Side-chain changes in a nanobody against a Blautia serine aminopeptidase S33 domain-containing protein

Target sequence: MNIAKIHVWKVPVLLYGDLADRVLIYIHGQGGRKEEAESFAEIATNYGWQVISVDLPEHGERKDKARFVPWEIIPELQKIMKSAKENWKVIGIYACSIGAYFSIQAFQNTKPDICLLVSPVLDMEDMISNMMLQAQVTEEQLKERQEIKTETGVVLSCKYLCWVREHPVKSICKETNILYGTQDEMIPYKIVKKFSEENNCRLNFVENGQPWLHTDREAVAMRKWEQTVLEESRSIIPNK

Starting nanobody sequence: EVQLVESGGGLVQAGGSLRLSCVASGISIKHDIMAWYRQPPGNERDWVATIHWAGIKYADSVKGRFTVSRDNAKNTLYLQMNSLEPEDTATYYCWDHHRDIWGQGTLVTVSS

The predicted pose of the binder on its target:
């Protein structure tokens, strides 16, 4: 499988696979990087897709001053999507965890042809509220102090919480596929179920799957799901 | 050149406290899922705690006594160990999940 290192604007990108008229944009979660896409790209290229995988701010090879916040990430993702639309006819998204949250926010007006979401963060307000609870930080304290450093090293931000409340999650594309671990304690099943029902998503499970879906057994299940989704998508996306 | 180096181990009496450090070099651990493990003498390595961007989880055996924290400015992960028991005697390791990198370990001995 051919792999090329490129940049889209200032964003480091890996391009996987031989020239094709379809691309999947891979967006990693927190702690990830563009190289994570390789296993998925081996599958996707067998189904006629190229894969472009990006380093989000503060991750991978990023050495610039861009921060890992929605108001800086979303414009970058929108520039990547614009470039993709100039170079490929069919565009899909593969997004992990918080990367799925950013992708939904960035692409709601673009409507990619297909989405594969892995353990997606779909309610960022709930996520922040749980982080505040664990840090013993009340909303009143956060409003008063604006930013509070926690023992995990995370900075709780009133600006971030306010932004999240002002930007509700909407559907991203017509064909949305979700993979969810049945023992995921970080992302509540109720939230994923509600989103899936409201948006007619295809929801699939990893039995006894934990957050991050990181074990060998979970990886095998994830690869099978990826193959199934791409196989089924052939009828949705014309070969012309 | 990517390394995790633990320190702060030593001999302590039961009921005492120790603070372990895990200093990362060659990488930033700011966004990484990090963990502490321990290996008691003659036994398998046991999970102690995991720290990730959304929270911290502890093994039942240490909950309420051990605290994990992270100082991003120093690129360092900490394990504060209080109310130490002889059963806490082990070599303690830090682990970076995303990179699958282990430190060399630091020995903690708790005497009765």
């Amino acid at each position: 499988m051919n792999i090329a290192k490129i940049h889209v604007w200032k964003v480091p990108v890996l391009l996987y696979g031989d020239l094709a008229d379809r691309v999947l944009i891979y967006i990693h979660g927190q702690g990830g990087r563009k190289e994570e896409a390789e296993s998925f790209a081996e599958i996707a290229t067998n189904y006629g897709w190229q894969v472009i995988s990006v380093d989000l701010p503060e991750h991978g090879e990023r050495k610039d001053k861009a921060r890992f916040v929605p108001w800086e990430i979303i414009p970058e993702l929108q520039k990547i999507m614009k470039s993709a639309k100039e170079n490929w006819k069919v565009i899909g998204i593969y997004a992990c965890s918080i990367g799925a949250y950013f992708s939904i926010q960035a692409f709601q007006n673009t409507k990619p042809d297909i989405c594969l979401l892995v353990s997606p963060v779909l309610d960022m307000e709930d996520m922040i509220s749980n982080m505040m609870l664990q840090a013993q930080v009340t909303e009143e304290q956060l409003k008063e102090r604006q930013e509070i450093k926690t023992e995990t090293g995370v900075v709780l931000s009133c600006k971030y919480l306010c932004w999240v409340r002002e930007h509700p999650v909407k559907s991203i594309c017509k064909e949305t596929n979700i993979l969810y671990g049945t023992q995921d304690e970080m992302i509540p099943y109720k939230i994923v179920k509600k989103f899936s029902e409201e948006n007619n998503c295809r929801l699939n499970f990893v039995e006894n799957g934990q957050p991050w879906l990181h074990t060998d057994r979970e990886a095998v299940a994830m690869r099978k799901w990826e193959q199934t989704v791409l196989e089924e998508s052939r009828s949705i996306i014309p070969n012309k | 050149e990517v390394q995790l180096v633990e320190s702060g181990g030593g001999l302590v009496q039961a009921g005492g406290s120790l603070r372990l450090s895990c200093v990362a070099s060659g990488i930033s651990i700011k966004h990484d899922i990090m963990a502490w493990y321990r290996q008691p003498p003659g036994n398998e390595r046991d999970w102690v705690a995991t720290i990730h961007w959304a929270g911290i989880k502890y093994a039942d055996s240490v909950k309420g006594r051990f605290t994990v924290s992270r100082d991003n400015a120093k690129n360092t992960l900490y394990l504060q160990m209080n109310s130490l028991e002889p059963e806490d005697t082990a070599t303690y390791y830090c682990w970076d999940h995303h990179r699958d990198i282990w430190g060399q370990g630091t020995l903690v001995t708790v005497s009765s």

The site on the target includes a polar patch (Gln30, Gly31, Glu58), a methionine-rich surface (Met127, Met131, Met186), neighbouring Glu185 and Trp212, and a stretch from Glu151 to Gly153. Numbering is sequential along each chain, with no antibody scheme. All structures and outcomes here come from prediction, and none from experiment. Each variant is compared with the template, the best design up to that point, and every change is in the binder.

1. Ile51 to Met and His52 to Ser alter CDR2 residues that rest on target Thr152 and on target Met186 and Trp212, respectively. Predicted binding is weaker. Met51 keeps its contact, but Ser52 no longer reaches Met186, which binder Ala54 now touches. Losing the ring may cost packing, although the two effects cannot be separated.

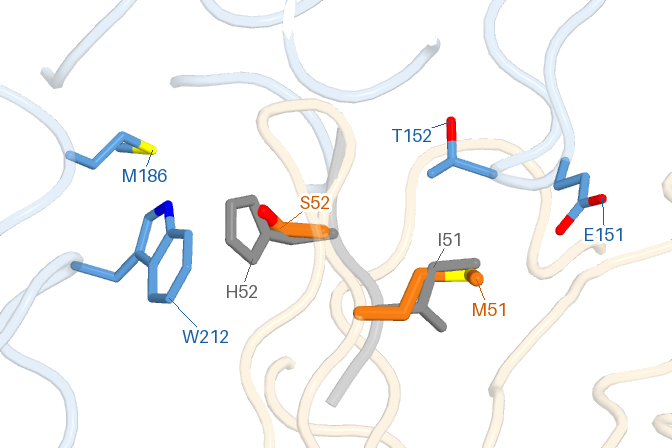
Ile51 to Met and His52 to Ser near target Thr152, Met186 and Trp212, with old side chains gray, new ones orange and target residues blue. Only one of the repeated predictions is pictured each time, with dashes for its possible hydrogen bonds; the text follows the consensus of the predictions, so the two can differ.

2. His31 to Tyr replaces a CDR1 residue that hydrogen-bonds to target Gln30 and Glu58 and lies against His59 and Phe68. The change is predicted to be harmful. Tyrosine retains the packing and the Glu58 bond and gains a backbone bond to target Gly31, but loses the bond to Gln30. The smaller imidazole may fit this polar patch better.

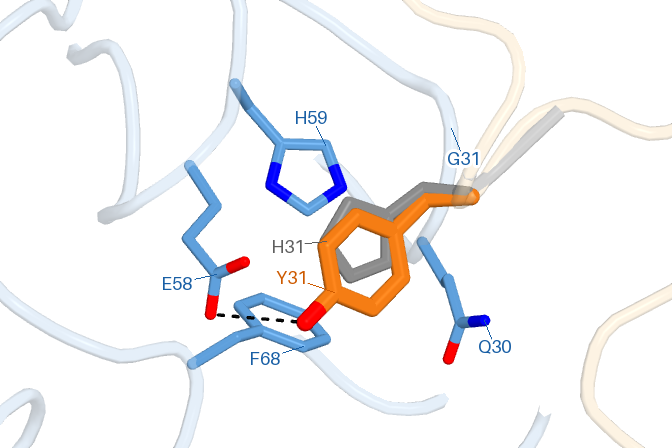
His31 to Tyr with target Gln30, Gly31, Glu58, His59 and Phe68.

3. Asp32 to Asn and Ile33 to Arg change CDR1 where aspartate grazes target Gly31 and isoleucine meets target Trp212. Predicted binding is much weaker. Asn32 remains peripheral, while Arg33 keeps Trp212 and bonds to the backbone of target Pro211. The contacts do not explain the loss; the shift toward positive charge may contribute.

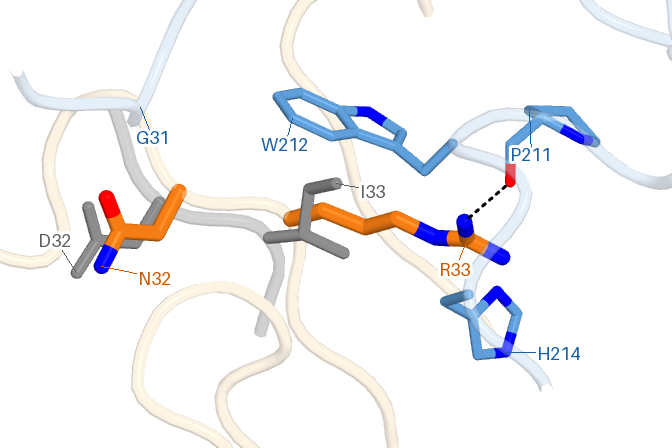
Asp32 to Asn and Ile33 to Arg with target Gly31, Pro211 and Trp212.

4. His31 to Asn revisits the polar patch, together with Ala54 to Tyr in CDR2, where alanine only skims the target's methionines and Gln134. The pair is predicted to be severely damaging. Asn31 still forms hydrogen bonds but stops packing against target Glu58 and Phe68. Tyr54 contacts Met127, Met131 and Met186, while binder Trp53 trades Met186 for Met124. Either the lost ring at 31 or crowding at 54 could be responsible.

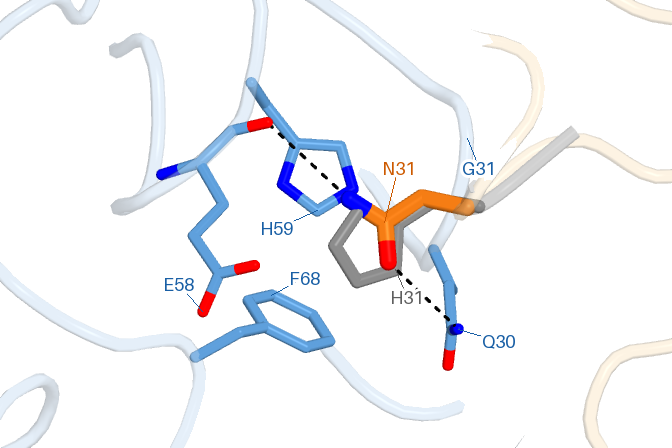
His31 to Asn with target Gln30, Glu58, His59 and Phe68.

5. Ile51 to Ala and Ile56 to Val shorten two CDR2 side chains touching target Thr152; the backbone of Ile56 also bonds to target Gln134. The variant is predicted to be tolerated but brings no gain, so it is not kept. Ala51 has no lasting contact and Val56 only marginal ones, suggesting that these interactions contribute little in this template.

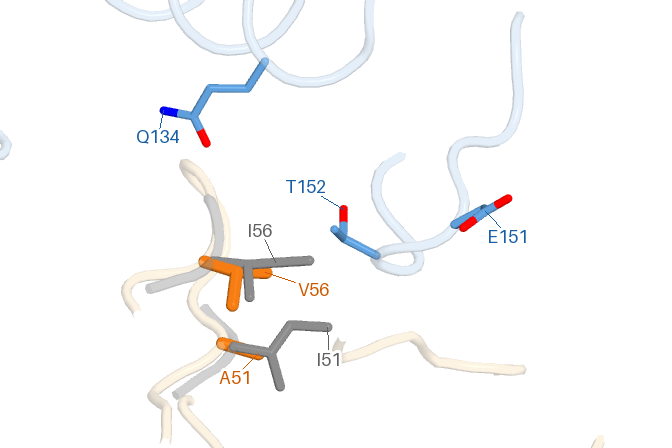
Ile51 to Ala and Ile56 to Val with target Gln134 and Thr152.

6. Lys30 to Gln and Asp32 to Asn neutralize two CDR1 charges, one salt-bridged to target Glu58 and the other at the fringe of target Gly31. Predicted binding is weaker. Binder Gln30 makes a neutral hydrogen bond to Glu58, and Asn32 stays marginal. Weaker charge attraction is plausible, but Asn32, shared with variant 3, may also be at fault.

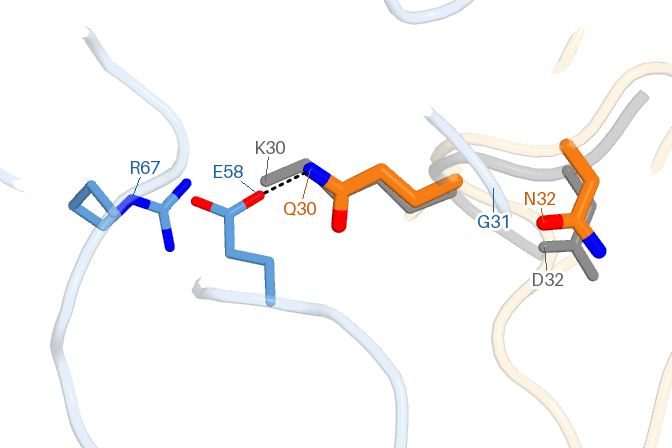
Lys30 to Gln and Asp32 to Asn with target Gly31 and Glu58.

7. Lys57 to Met removes the CDR2 salt bridge to target Glu185. The change is predicted to be harmless, and the template stands. Methionine lies across Glu185, Met186 and Pro211, while binder Trp53 loses Met186. Nonpolar contact apparently makes up for the ion pair.

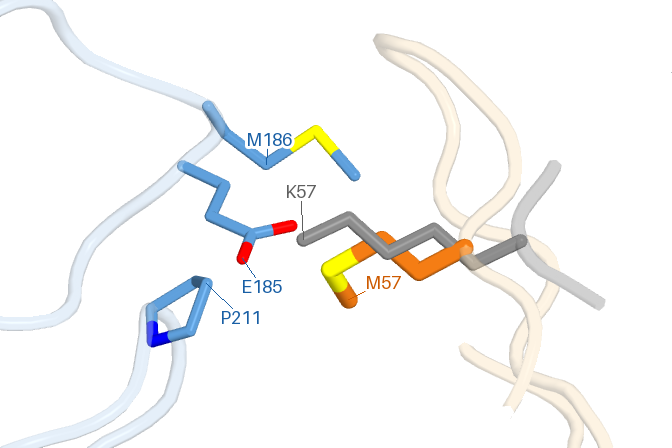
Lys57 to Met with target Glu185, Met186 and Pro211.

8. Trp53 to Phe shrinks a CDR2 ring surrounded by target Gln30, Ile98, Val121, Met127, Met131 and Met186. Predicted binding is about the same, and tryptophan stays. Phenylalanine keeps only Gln30, Met127 and Met186, but binder Ala54 gains Met186 and binder His98 bonds to target Glu36. These adjustments may offset the smaller ring.

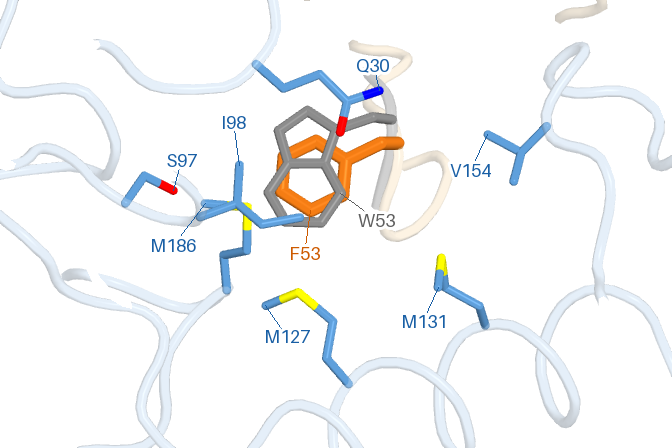
Trp53 to Phe with target Gln30, Ile98, Met127, Met131 and Met186.

9. Ile33 to Pro replaces a residue on target Trp212, and Gly55 to Trp adds a side chain where CDR2 just brushes target Gln134. The pair is predicted to be advantageous and forms the new template. Pro33 keeps Trp212, Trp55 covers target Met127, Met131 and Met186, and binder Ala54 settles against Met131. Flexible methionines pack well around aromatic rings, which may explain the gain, though proline could also help by stiffening CDR1.

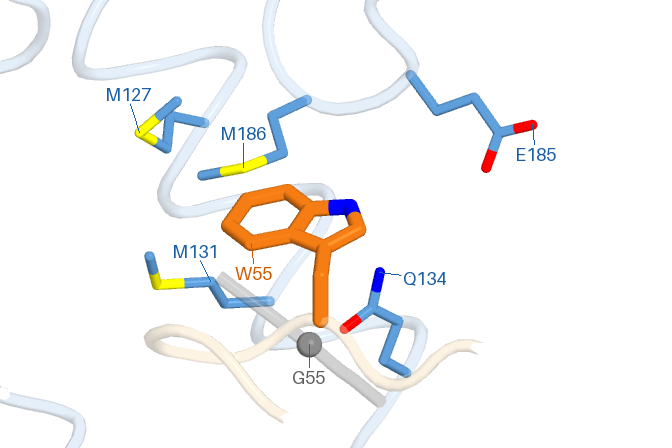
Gly55 to Trp with target Met127, Met131 and Met186.

10. Lys30 to Arg and His31 to Tyr alter the salt bridge to target Glu58 and the hydrogen bonds to target Gln30, Gly31 and Glu58. The combination is predicted to be tolerated, leaving the template unchanged. Arg30 only grazes Glu58 and Val155, and Tyr31 packs into the patch but bonds only to Glu58. The salt bridge thus seems dispensable here, and the contacts do not show why tyrosine fares better than in variant 2.

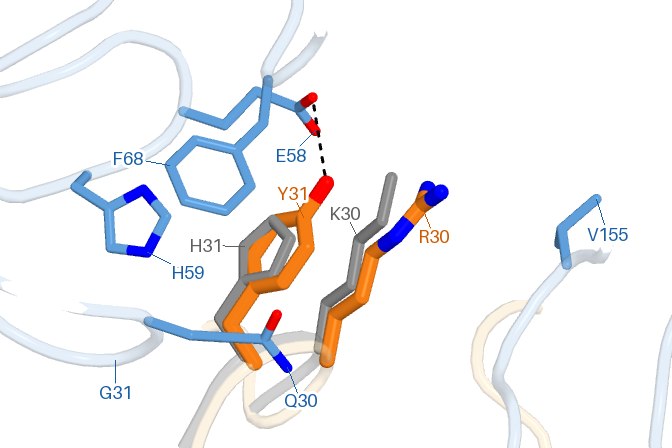
Lys30 to Arg and His31 to Tyr with target Gln30, Glu58, Phe68 and Val155.

11. Ile51 to Val trims a contact with target Thr152, and Lys57 to Phe replaces a lysine now only loosely near target Glu185 and Gln210. Predicted binding is essentially unchanged, and neither is retained. Val51 still reaches Thr152, while Phe57 covers Glu185, Met186 and Pro211, as methionine does. Extra packing at this spot seems to add little.

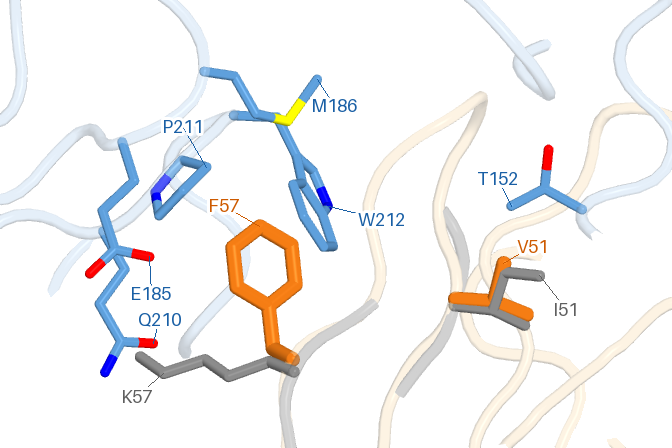
Ile51 to Val and Lys57 to Phe with target Thr152, Glu185, Met186 and Pro211.

12. Ala54 to His enlarges a residue resting on target Met131. Predicted binding is stronger, and this variant becomes the template. His54 packs against target Met127 and Met131, and its backbone bonds to Gln134. Binder Trp55 leaves those two methionines for target Pro211 and Trp212 and hydrogen-bonds to Glu185. The benefit probably comes from the two rings sharing out a wider surface.

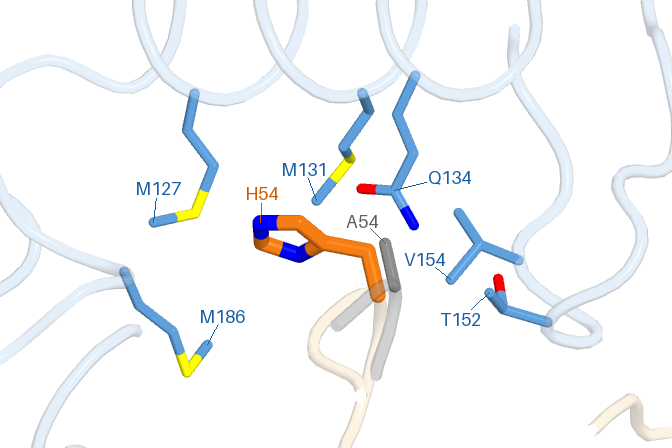
Ala54 to His with target Met127, Met131 and Gln134.

13. Pro33 to Gly removes a ring from target Trp212, while His98 to Lys replaces a CDR3 residue that touches target Gly31 and bonds to its backbone. The variant is predicted to be harmless but is not carried forward. Gly33 nearly loses Trp212, binder His97 and Lys98 take up contact with it, and Lys98 forms a salt bridge with target Glu36. Gains and losses may cancel.

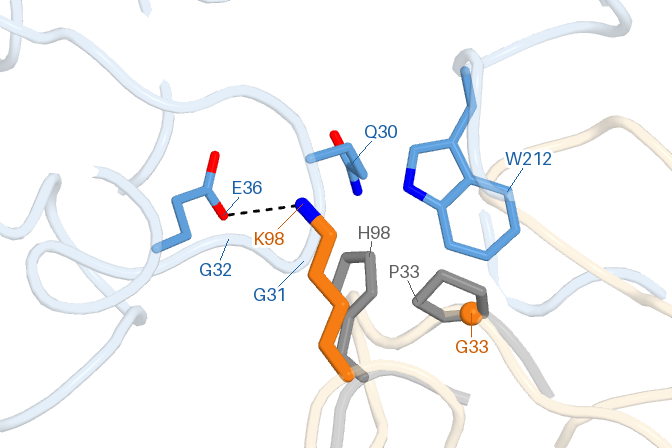
Pro33 to Gly and His98 to Lys with target Gly31, Glu36 and Trp212.

14. Ile51 to Leu and His98 to Gln change residues lying on target Thr152 and Gly31, respectively. The pair is predicted to be helpful, and both enter the template. Each keeps its packing, Gln98 lacks the hydrogen bond, and binder His97 gains target Trp212. A subtly better fit is possible, but neither change can be credited alone.

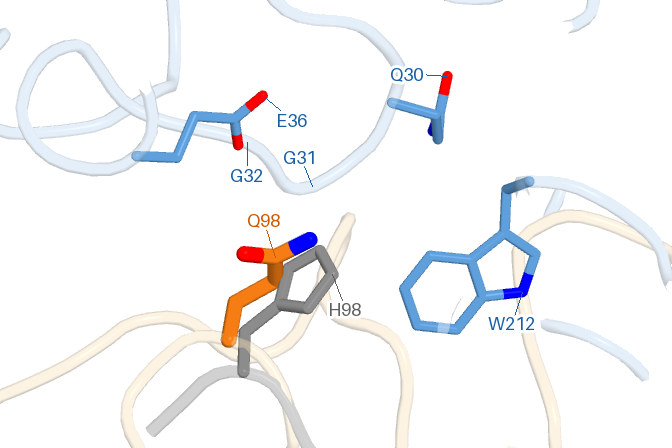
His98 to Gln with target Gly31, Glu36 and Trp212.

15. Leu51 to Ala shortens a side chain on target Thr152, and Lys57 to Leu replaces one at the edge of target Gln210. Predicted binding is weaker. Ala51 loses contact and Leu57 gains little. Binder Ile56 also leaves Thr152, framework Arg70 exchanges its hydrogen bond there for packing, and His97 leaves target Trp212. Since Ala51 is tolerated in variant 5, the cost probably depends on Leu57 or on the altered template.

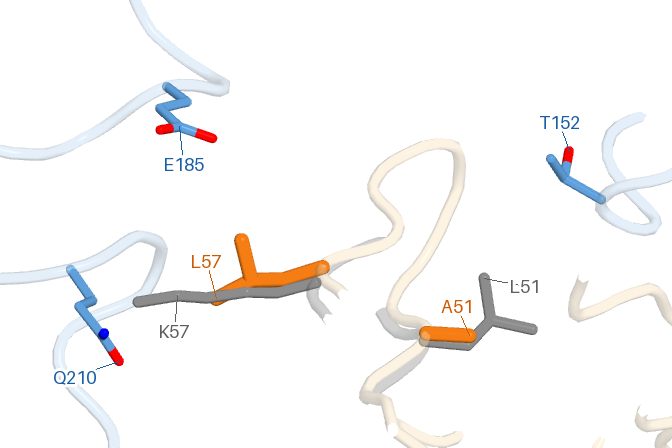
Leu51 to Ala and Lys57 to Leu with target Thr152, Glu185 and Gln210.

16. Leu51 to Pro again changes the residue on target Thr152, at the start of CDR2. It is predicted to be very harmful. Pro51 makes no persistent contact, binder His52 loses target Gln30, and Trp53 loses target Val121 and Met124, although Gln98 gains a bond to target Gly31. Proline restricts the backbone and lacks an amide hydrogen, so it probably distorts the loop.

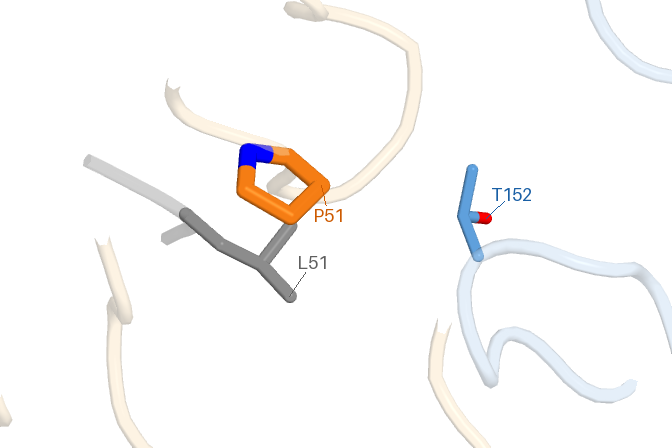
Leu51 to Pro with target Thr152.

The best design is variant 14, which carries Pro33, Leu51, His54, Trp55 and Gln98. Its interface is modelled with confidence, and its predicted binding is far stronger than that of the starting nanobody.

Final sequence: EVQLVESGGGLVQAGGSLRLSCVASGISIKHDPMAWYRQPPGNERDWVATLHWHWIKYADSVKGRFTVSRDNAKNTLYLQMNSLEPEDTATYYCWDHQRDIWGQGTLVTVSS

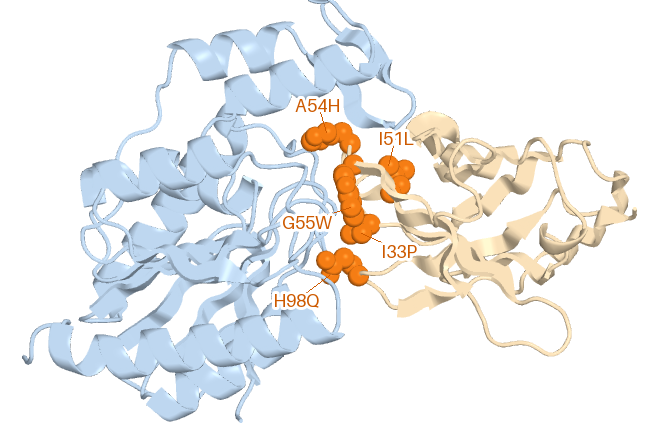
The final complex, with the target pale blue, the binder pale orange and side chains that differ from the start as orange spheres.

For this target, the predictions favor a run of rings in CDR2: His52 against target Met186 and Trp212, Trp or Phe at 53 on the methionine-rich surface, His54 on Met127 and Met131, and Trp55 beside Glu185 and Pro211. In CDR1 they favor His31, which both packs and hydrogen-bonds in the polar patch, with Lys30 near target Glu58, Asp32 retained and a compact nonpolar residue at 33. An aliphatic residue at 51 and framework residues 69, 70 and 72 meet target Glu151 to Gly153, while His97 and Gln98 rest on target Trp212 and Gly31. Position 57 accepts Lys, Met or Phe.

The clearest thing to avoid is proline at 51. Asn32 with Arg33, and Asn31 with Tyr54, are strongly disfavored as pairs. Less severe predicted losses accompany Tyr31 alone, Met51 with Ser52, Gln30 with Asn32, and Ala51 with Leu57.